# Designing a minibinder against a Roseburia acetyltransferase

The target is the [ribosomal protein bS18]-alanine N-acetyltransferase from Roseburia. Its site combines aromatic loops, a helix face and strands that carry several glutamates.

Target sequence: MIQIREMQVRDTDAVAEIERQIFSQPWSRQGFLDAVNLGNTVFLVAEENNRIIGYIGMYLAMDEGEITNVAVAPVERCHGVGGMLLTELLKIAENKGVARIVLEVRASNDSAIRLYERNGFVQCGMRKGFYEFPKEDAYVMVHGH

Starting binder, 69 residues: PHRILTPEQALEEFERLFAEYAAENPDKSPEELAELYAEAREALDEAVEKYPEHLGYMVREIVKVILAQ

The predicted pose of the binder on its target:
């Protein structure tokens, strides 16, 4: 059974490994440790059989949130884990009074874009050449007003 | 997903956001703006030391929190 819970210090090695498998410019373990300890963040992990299989993170600033990433280990990608993480994050954001959540996503990442759209995000802009390795535009998406 | 800024890129973004703040607050004196800049810049220097992988967020946090006075 997949459980969604707060990310803890003990999870940082596993989430950094997932990030290295997926992204061209991953955070280090220290980057995740710092994120957990910043105090104005929401970081969640998906756990199955005592293994971390995915994570989601969000910075908070006043009544706004910024999703840092949604990542699922490749072996688990077809089980809806990204949606479970996002749903729980949105529930927590609402409880904290977050009025608006923004994110950037690679313009080519159709699966992530569809996930966000199914969960109430709307494309509202584009940042040309925002990503590197490879260089690529980002769509900007927003939830709320 | 996130993007990791270098300290130079973070400073560039900070300068842009501070210029926007100054333009949006014409009733602030040059002395008030200088004091706000110094406070915000000190916070940015601390962020570069403490949170080098989170500088994009830290720049935006500084602007929203310190300069929203």
């Amino acid at each position: 059974m997949i459980q969604i819970r707060e990310m803890q210090v003990r999870d940082t090695d596993a989430v950094a490994e997932i990030e290295r498998q997926i992204f061209s410019q991953p955070w280090s373990r220290q980057g995740f440790l710092d994120a957990v300890n910043l105090g104005n963040t929401v970081f969640l992990v998906a756990e199955e059989n005592n293994r971390i299989i995915g994570y989601i993170g969000m910075y908070l600033a006043m009544d706004e949130g910024e999703i840092t990433n949604v990542a699922v280990a490749p072996v688990e990608r077809c089980h809806g884990v990204g949606g479970m993480l996002l749903t729980e994050l949105l529930k927590i954001a609402e409880n904290k009074g977050v009025a608006r959540i923004v994110l950037e996503v690679r313009a080519s990442n159709d699966s992530a874009i569809r996930l966000y759209e199914r969960n109430g995000f709307v494309q509202c802009g584009m940042r040309k050449g925002f990503y590197e390795f490879p260089k690529e535009d980002a769509y900007v998406m927003v939830h709320g007003h | 997903p996130h993007r990791i800024l270098t300290p130079e890129q973070a400073l560039e973004e900070f300068e842009r956001l501070f210029a926007e703040y100054a333009a949006e607050n014409p009733d602030k004196s040059p002395e008030e703006l200088a004091e706000l800049y110094a406070e915000a810049r000190e916070a940015l220097d601390e962020a570069v030391e403490k949170y080098p992988e989170h500088l994009g967020y830290m720049v935006r946090e500084i602007v929203k929190v310190i300069l929203a006075q």

The binder meets this site with its N-terminal tail, helix 3 and the connecting loop that leads into that helix. All structures and binding outcomes here come from computation, and none has been measured. Each mutant is made from, and compared with, the best design so far, called the parent.

## The tail, the connecting loop and helix 3

How does R3E + K50S + E53D + K64Y compare with the starting binder?

Prediction: It ranks far worse and cannot be placed reliably on the target. In the parent, binder R3 lies against target F130, binder E53 hydrogen-bonds to target S28, and binder K64 pairs with target E64, while binder K50 makes little contact. Removing three positive charges may be costly against an acidic site.

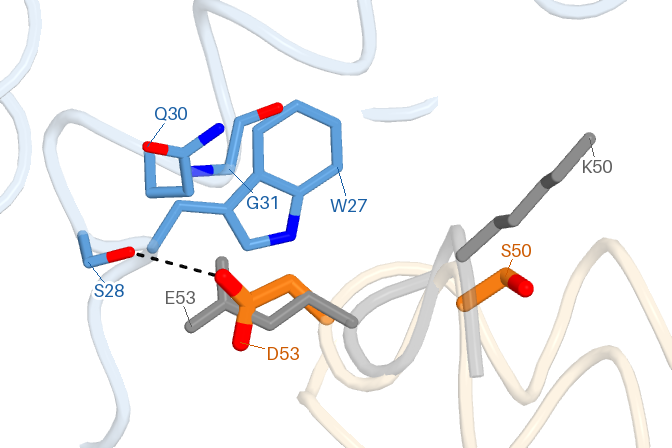
Binder E53D and K50S, with old side chains in gray, new ones in orange, and target W27, S28, Q30 and G31 in blue. Each close-up shows one of several predicted models, with close polar atoms joined by dashes; the text follows the consensus of the predictions, so the two can differ.

What does R3N + R60M + V65K do?

Prediction: The modelled interaction gets much weaker, with no dependable pose. The mutant removes the arginines that met target F130 and E66, and puts a charge near target M62. Any of these could contribute.

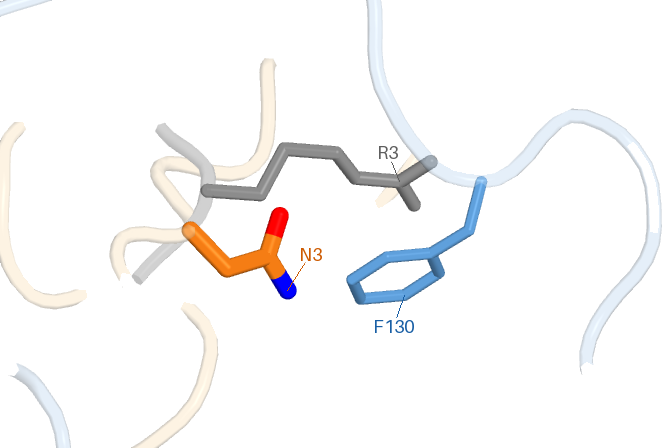
Binder R3N beside target F130.

How does G56L + E61R + V65T, all in helix 3, fare?

Prediction: It ranks better and becomes the parent. Binder L56 rests on target F130, where glycine had no steady contact. Binder R61 replaces a scarcely engaged glutamate and hydrogen-bonds to the backbone of target G39, N40 and L60, while binder position 65 stays peripheral. Binder R3 and E13 also gain salt bridges to target E132 and R127, respectively. Added nonpolar contact and polar bonds plausibly both help, though no substitution is isolated.

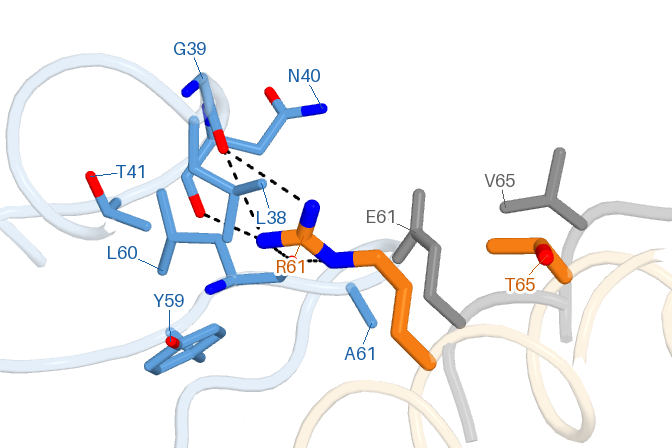
Binder E61R and V65T, with target G39, N40, L60 and A61.

What follows from Y21N + R61S?

Prediction: The pair is computed to be favorable and is carried forward. Binder position 21, in helix 1, has no stable target contact before or after. Binder S61 gives up arginine's hydrogen bonds, and binder K64 loses a salt bridge to target E66. The contacts do not explain the gain.

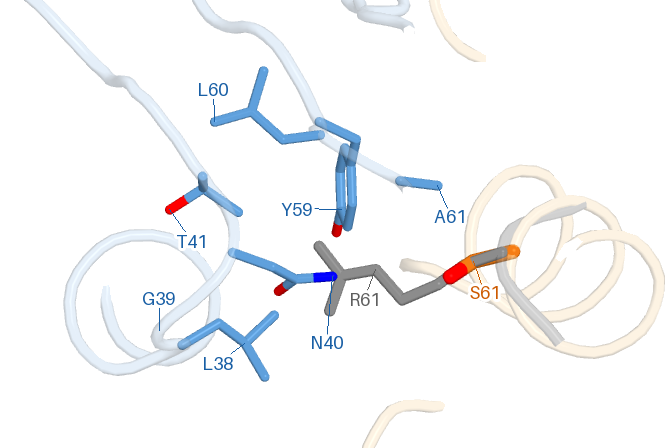
Binder R61S near target G39, N40, L60 and A61.

## The binder around target W27 and Y59

Where does H2R + Y51H + Y57F + T65S rank?

Prediction: It ranks far worse. Binder R2 forms a salt bridge with target E19 but loses histidine's packing against target E19 and P26. Binder H51 only grazes target D34 and L38, where tyrosine packed, and binder F57 keeps target Y59 but trades E66 and T68 for N40. Binder position 65 remains marginal. The new charge pair probably cannot offset the lost packing.

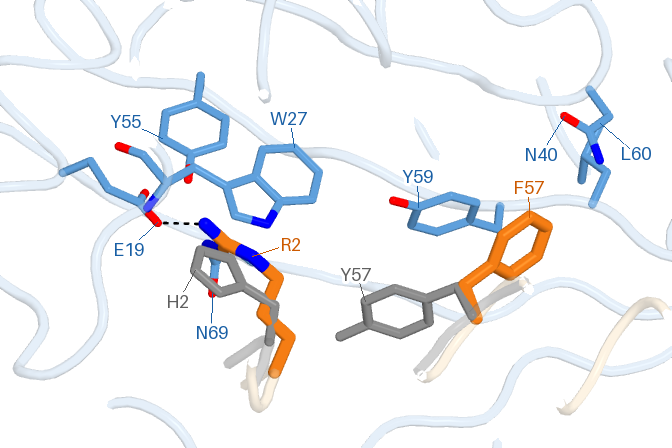
Binder H2R and Y57F, with target E19, W27, N40 and Y59.

What is the effect of E53Y + Y57Q + R60N?

Prediction: It is computed to be strongly unfavorable, and its placement is uncertain. The substitutions remove a carboxylate that bonded to target S28, a ring that covered target Y59, E66 and T68, and an arginine paired with target E66 and E104. Their separate costs are unknown.

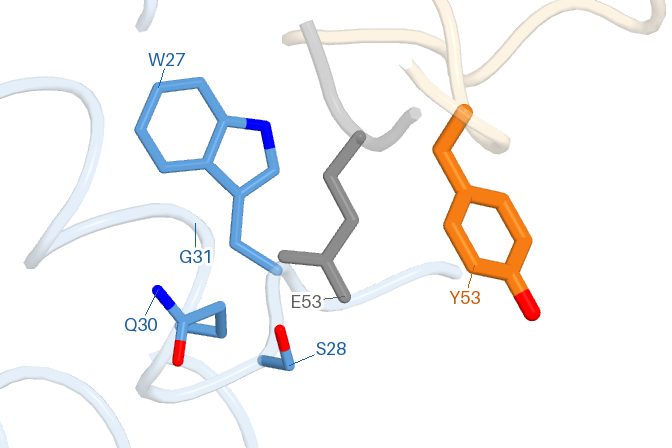
Binder E53Y beside target W27, S28 and G31.

How does the interaction respond to Q9M + E13M + E53P + M58L?

Prediction: The modelled interaction gets far weaker. Binder P53 retains the backbone hydrogen bond to target W27 but loses glutamate's bonds to target S28 and G31, as expected of a nonpolar side chain. In helix 1, neither new methionine holds a target contact, and the salt bridge to target R127 disappears. Binder L58 also leaves target L38. The lost polar bonds are a plausible cause.

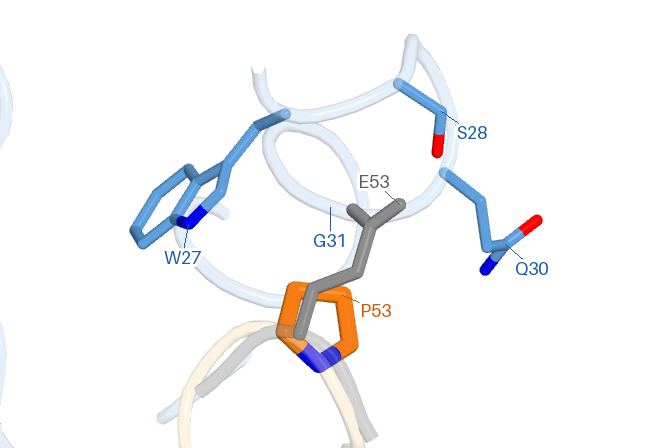
Binder E53P with target W27, S28 and G31.

What happens with H2Q + I4M + R60A?

Prediction: This mutant ranks far worse. The tail stays engaged: binder Q2 hydrogen-bonds to target E19, W27 and Y55, though it leaves P26, and binder M4 contacts target Q25 and W27. Binder A60, however, cannot make arginine's salt bridges to target E66 and E104. Leaving these acids without a partner may outweigh the new tail bonds.

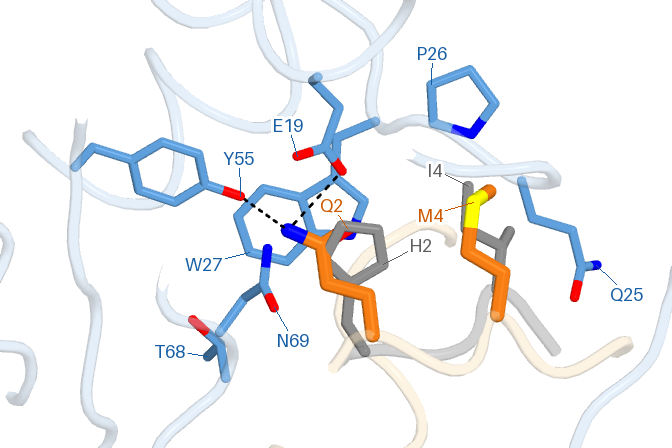
Binder H2Q and I4M among target E19, Q25, W27 and Y55.

How does H2R + S61H compare?

Prediction: It ranks worse. Binder R2 pairs with target E19 and bonds to target Y55, while binder H61 gains a hydrogen bond to target N40. Yet the tail's packing against target E19 and P26 is lost again, and binder L56 leaves target F130. Histidine's compact ring may fit binder position 2 better than a long, flexible chain.

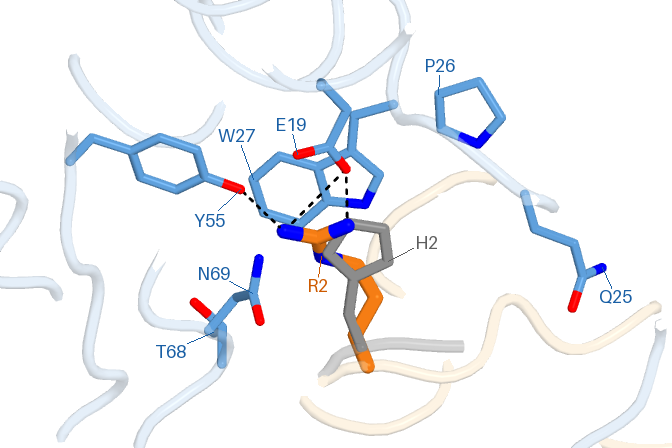
Binder H2R among target E19, P26, W27 and Y55.

What comes of R16I + Y57H + S61D + T65N?

Prediction: The combination is computed to be unfavorable. Binder I16 removes a positive charge near target R127, which should ease repulsion. But the smaller ring of binder H57 contacts only target Y59, giving up E66 and T68, and binder D61 and N65 merely brush the surface. Reduced coverage of the strands may be responsible.

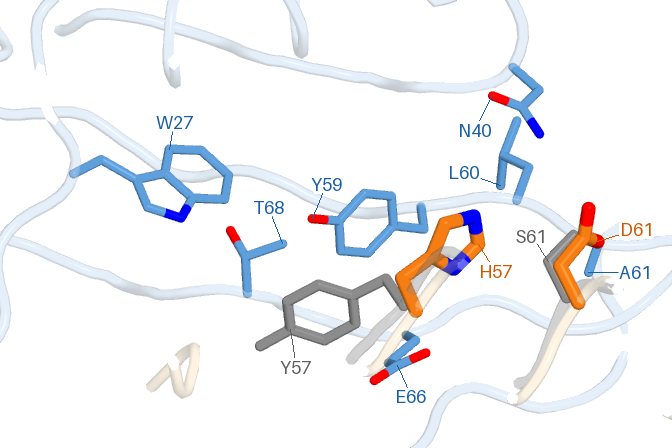
Binder Y57H and S61D, with target Y59, A61, E66 and T68.

How does Y51W + S61P fare?

Prediction: The modelled interaction gets much weaker. Binder W51 contacts target D34 and L38 as tyrosine did, and binder P61 rests on target A61. Nearby, binder M58 leaves target L38, and binder R60 swaps a salt bridge from target E104 to E64. Proline lacks the backbone NH that helices use and may distort helix 3, although tryptophan's bulk could also matter.

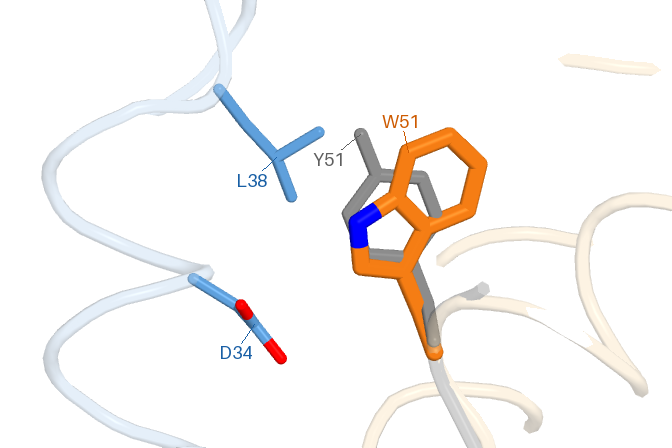
Binder Y51W beside target D34 and L38.

## The tip of the tail and the connecting loop

What does P1Y + H2T + H54M do?

Prediction: It ranks worse. Binder Y1 keeps proline's contacts with target F23 and Y131 and adds R106. Binder T2 retains its backbone bond to target T68 but loses E19 and P26. Binder M54 still packs broadly, without histidine's hydrogen bonds to target G31 and Y59. Nonpolar contact seems a poor replacement for these bonds.

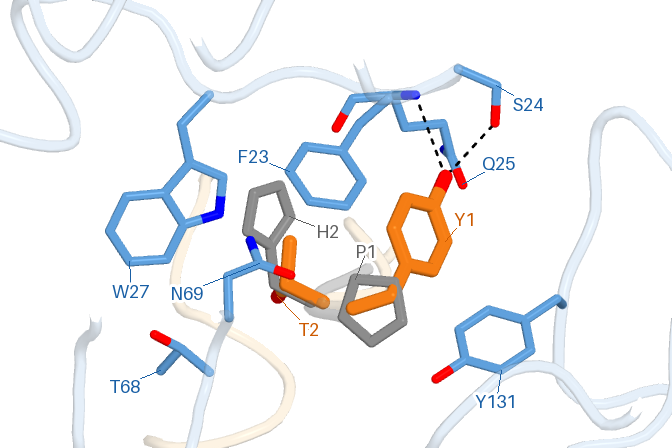
Binder P1Y and H2T, with target F23, W27, T68 and Y131.

Where does P1H + R16D + E53D + T65I rank?

Prediction: It ranks about the same, so the parent stays. Binder H1 trades target F23 for hydrogen bonds to target Y116 and the E104 backbone. Binder D53 keeps the bonds to target W27 and S28 but loses the one to G31. Binder D16 removes the like charge near target R127, and binder I65 stays peripheral. The shorter acid at position 53 appears tolerable here, though gains and losses could be cancelling.

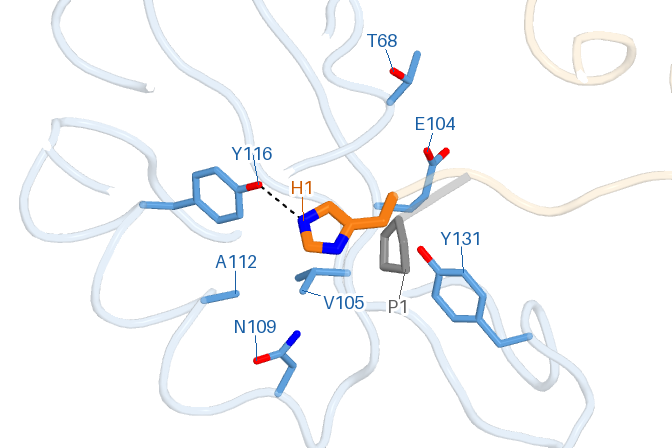
Binder P1H near target E104, Y116 and Y131.

## Helix 3 and its neighboring loop

What is the effect of H54N + Y57F + M58F?

Prediction: The modelled interaction gets weaker. Binder F57 and F58 keep their predecessors' partners. Binder N54 still bonds to target Y59, but loses the bond to the target G31 backbone and packing against G31, D34 and A35. Asparagine may be too short to span this gap.

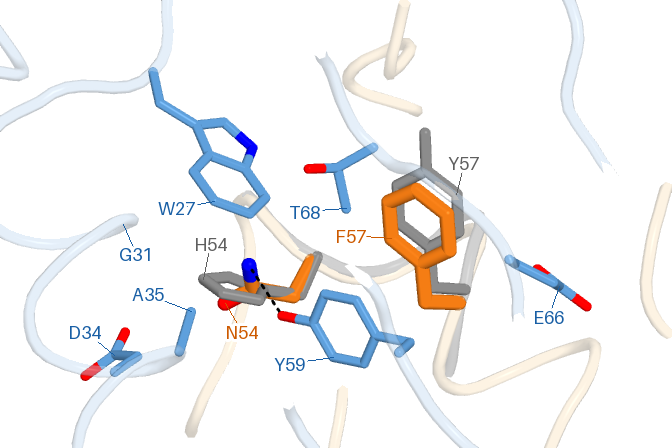
Binder H54N and Y57F, with target W27, G31, Y59 and E66.

What follows from H54Q + M58L + R60N + S61R?

Prediction: The modelled interaction gets stronger, and this mutant becomes the parent. Binder Q54, a carbon longer than asparagine, bonds to both target G31 and Y59, as histidine did. Binder L58 contacts target Y59 as well as L38. Binder N60 replaces salt bridges with hydrogen bonds to target E64 and E66, and removes a positive charge near target R127. Binder R61 regains its bonds to the backbone of target G39, N40 and L60, whose carbonyls suit arginine's multiple donors. The gain belongs to the whole set.

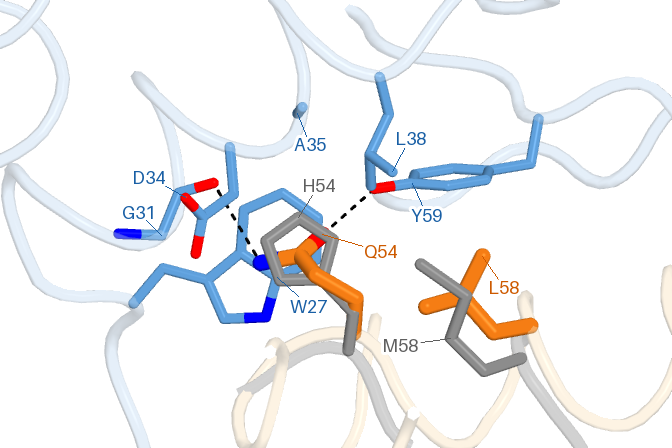
Binder H54Q and M58L among target W27, G31, L38 and Y59.

How does L58A + R61K compare?

Prediction: It ranks far worse. Binder A58 no longer reaches target L38 or Y59. Binder K61 keeps the charge but none of arginine's hydrogen bonds to the target backbone. Binder Q54 and N60 also lose bonds to target Y59 and E64, respectively, suggesting that the whole patch loosens.

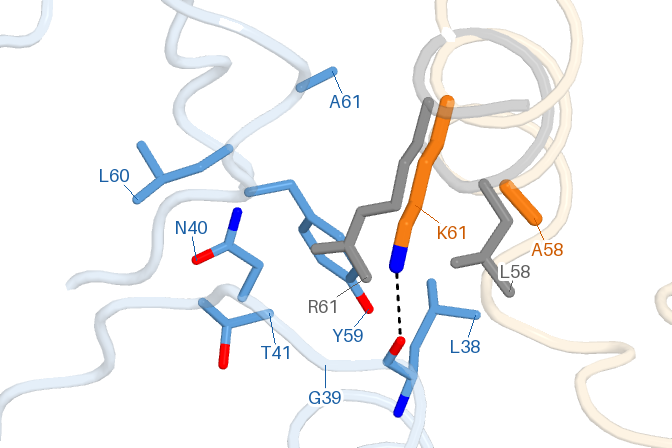
Binder R61K and L58A, with target L38, G39, N40 and Y59.

What happens with I4L + Y51F + E53V?

Prediction: The set is computed to be highly unfavorable. Binder position 4 shifts from target W27 to Q25, while binder F51 keeps tyrosine's partners. Binder V53, like proline earlier, loses the hydrogen bonds to target S28 and G31, and binder Q54 loses its bond to target Y59. This again suggests a role for the carboxylate at position 53.

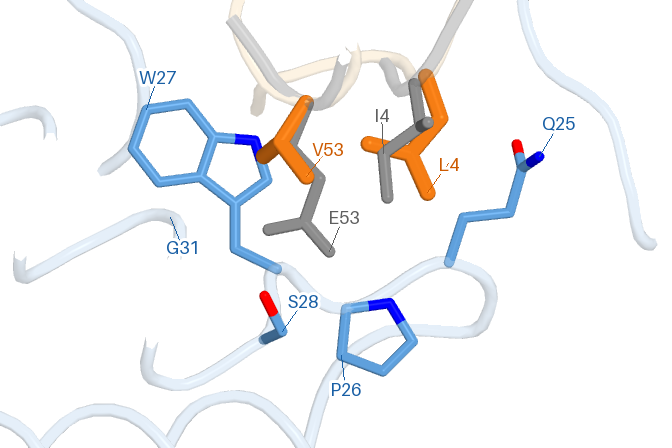
Binder E53V and I4L near target Q25, W27, S28 and G31.

How does E53D + Y57S + K64E fare?

Prediction: It ranks far worse, and no reliable complex emerges. Binder S57 lacks the ring that covered target W27, Y59, E66 and T68, and K64E puts an acid where the binder's lysine paired with target E64. Since E53D appeared in a mutant that ranked level with its parent, the other two substitutions are likelier causes.

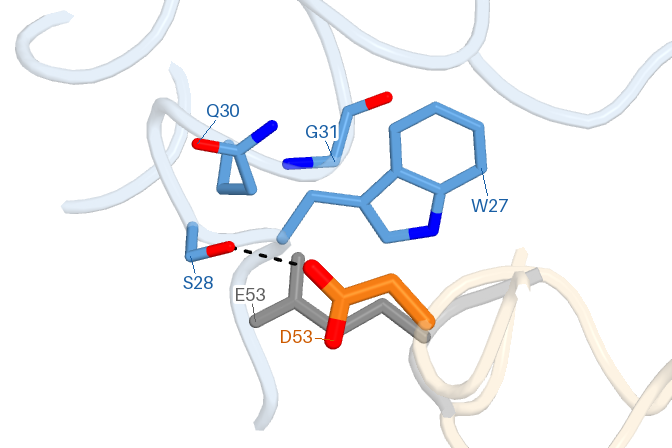
Binder E53D beside target W27, S28 and G31.

## What this target wants from a binder

The best design carries Y21N + H54Q + G56L + M58L + R60N + E61R + V65T. It ranks far better than the start, and its interface is predicted with confidence.

Final sequence: PHRILTPEQALEEFERLFAENAAENPDKSPEELAELYAEAREALDEAVEKYPEQLLYLVNRIVKTILAQ

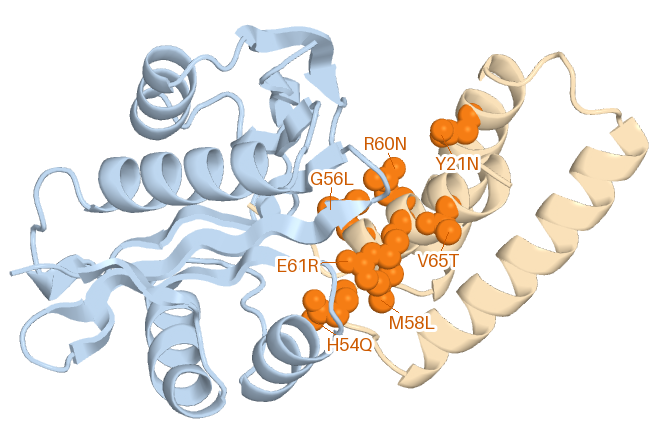
The whole final complex, with the target in pale blue, the binder in pale orange, and side chains that differ from the start as orange spheres.

Every mutant combines substitutions, so preferences at single positions are inferences. In the binder's tail, the predictions favor histidine at position 2 against target E19, P26 and W27, arginine at 3 by target F130 and E132, and isoleucine at 4 on target W27. In the connecting loop, they favor tyrosine at 51 against target D34 and L38, an acid at 53 bonded to target S28, and glutamine or histidine at 54 to bridge target G31 and Y59.

Along binder helix 3, the predictions favor leucine at 56 on target F130, tyrosine at 57 across the strands, and a sizeable nonpolar side chain at 58 by target L38. The target's glutamates appear to suit a hydrogen-bond donor, asparagine or arginine, at binder position 60 and lysine at 64. Arginine at binder position 61 engages the target backbone, although serine also appears in an improved mutant.

The predictions disfavor combinations that replace binder H2 or Y57, make position 53 nonpolar, trim 58 or 60 to alanine, put proline inside helix 3, or remove the positive charge facing target E64.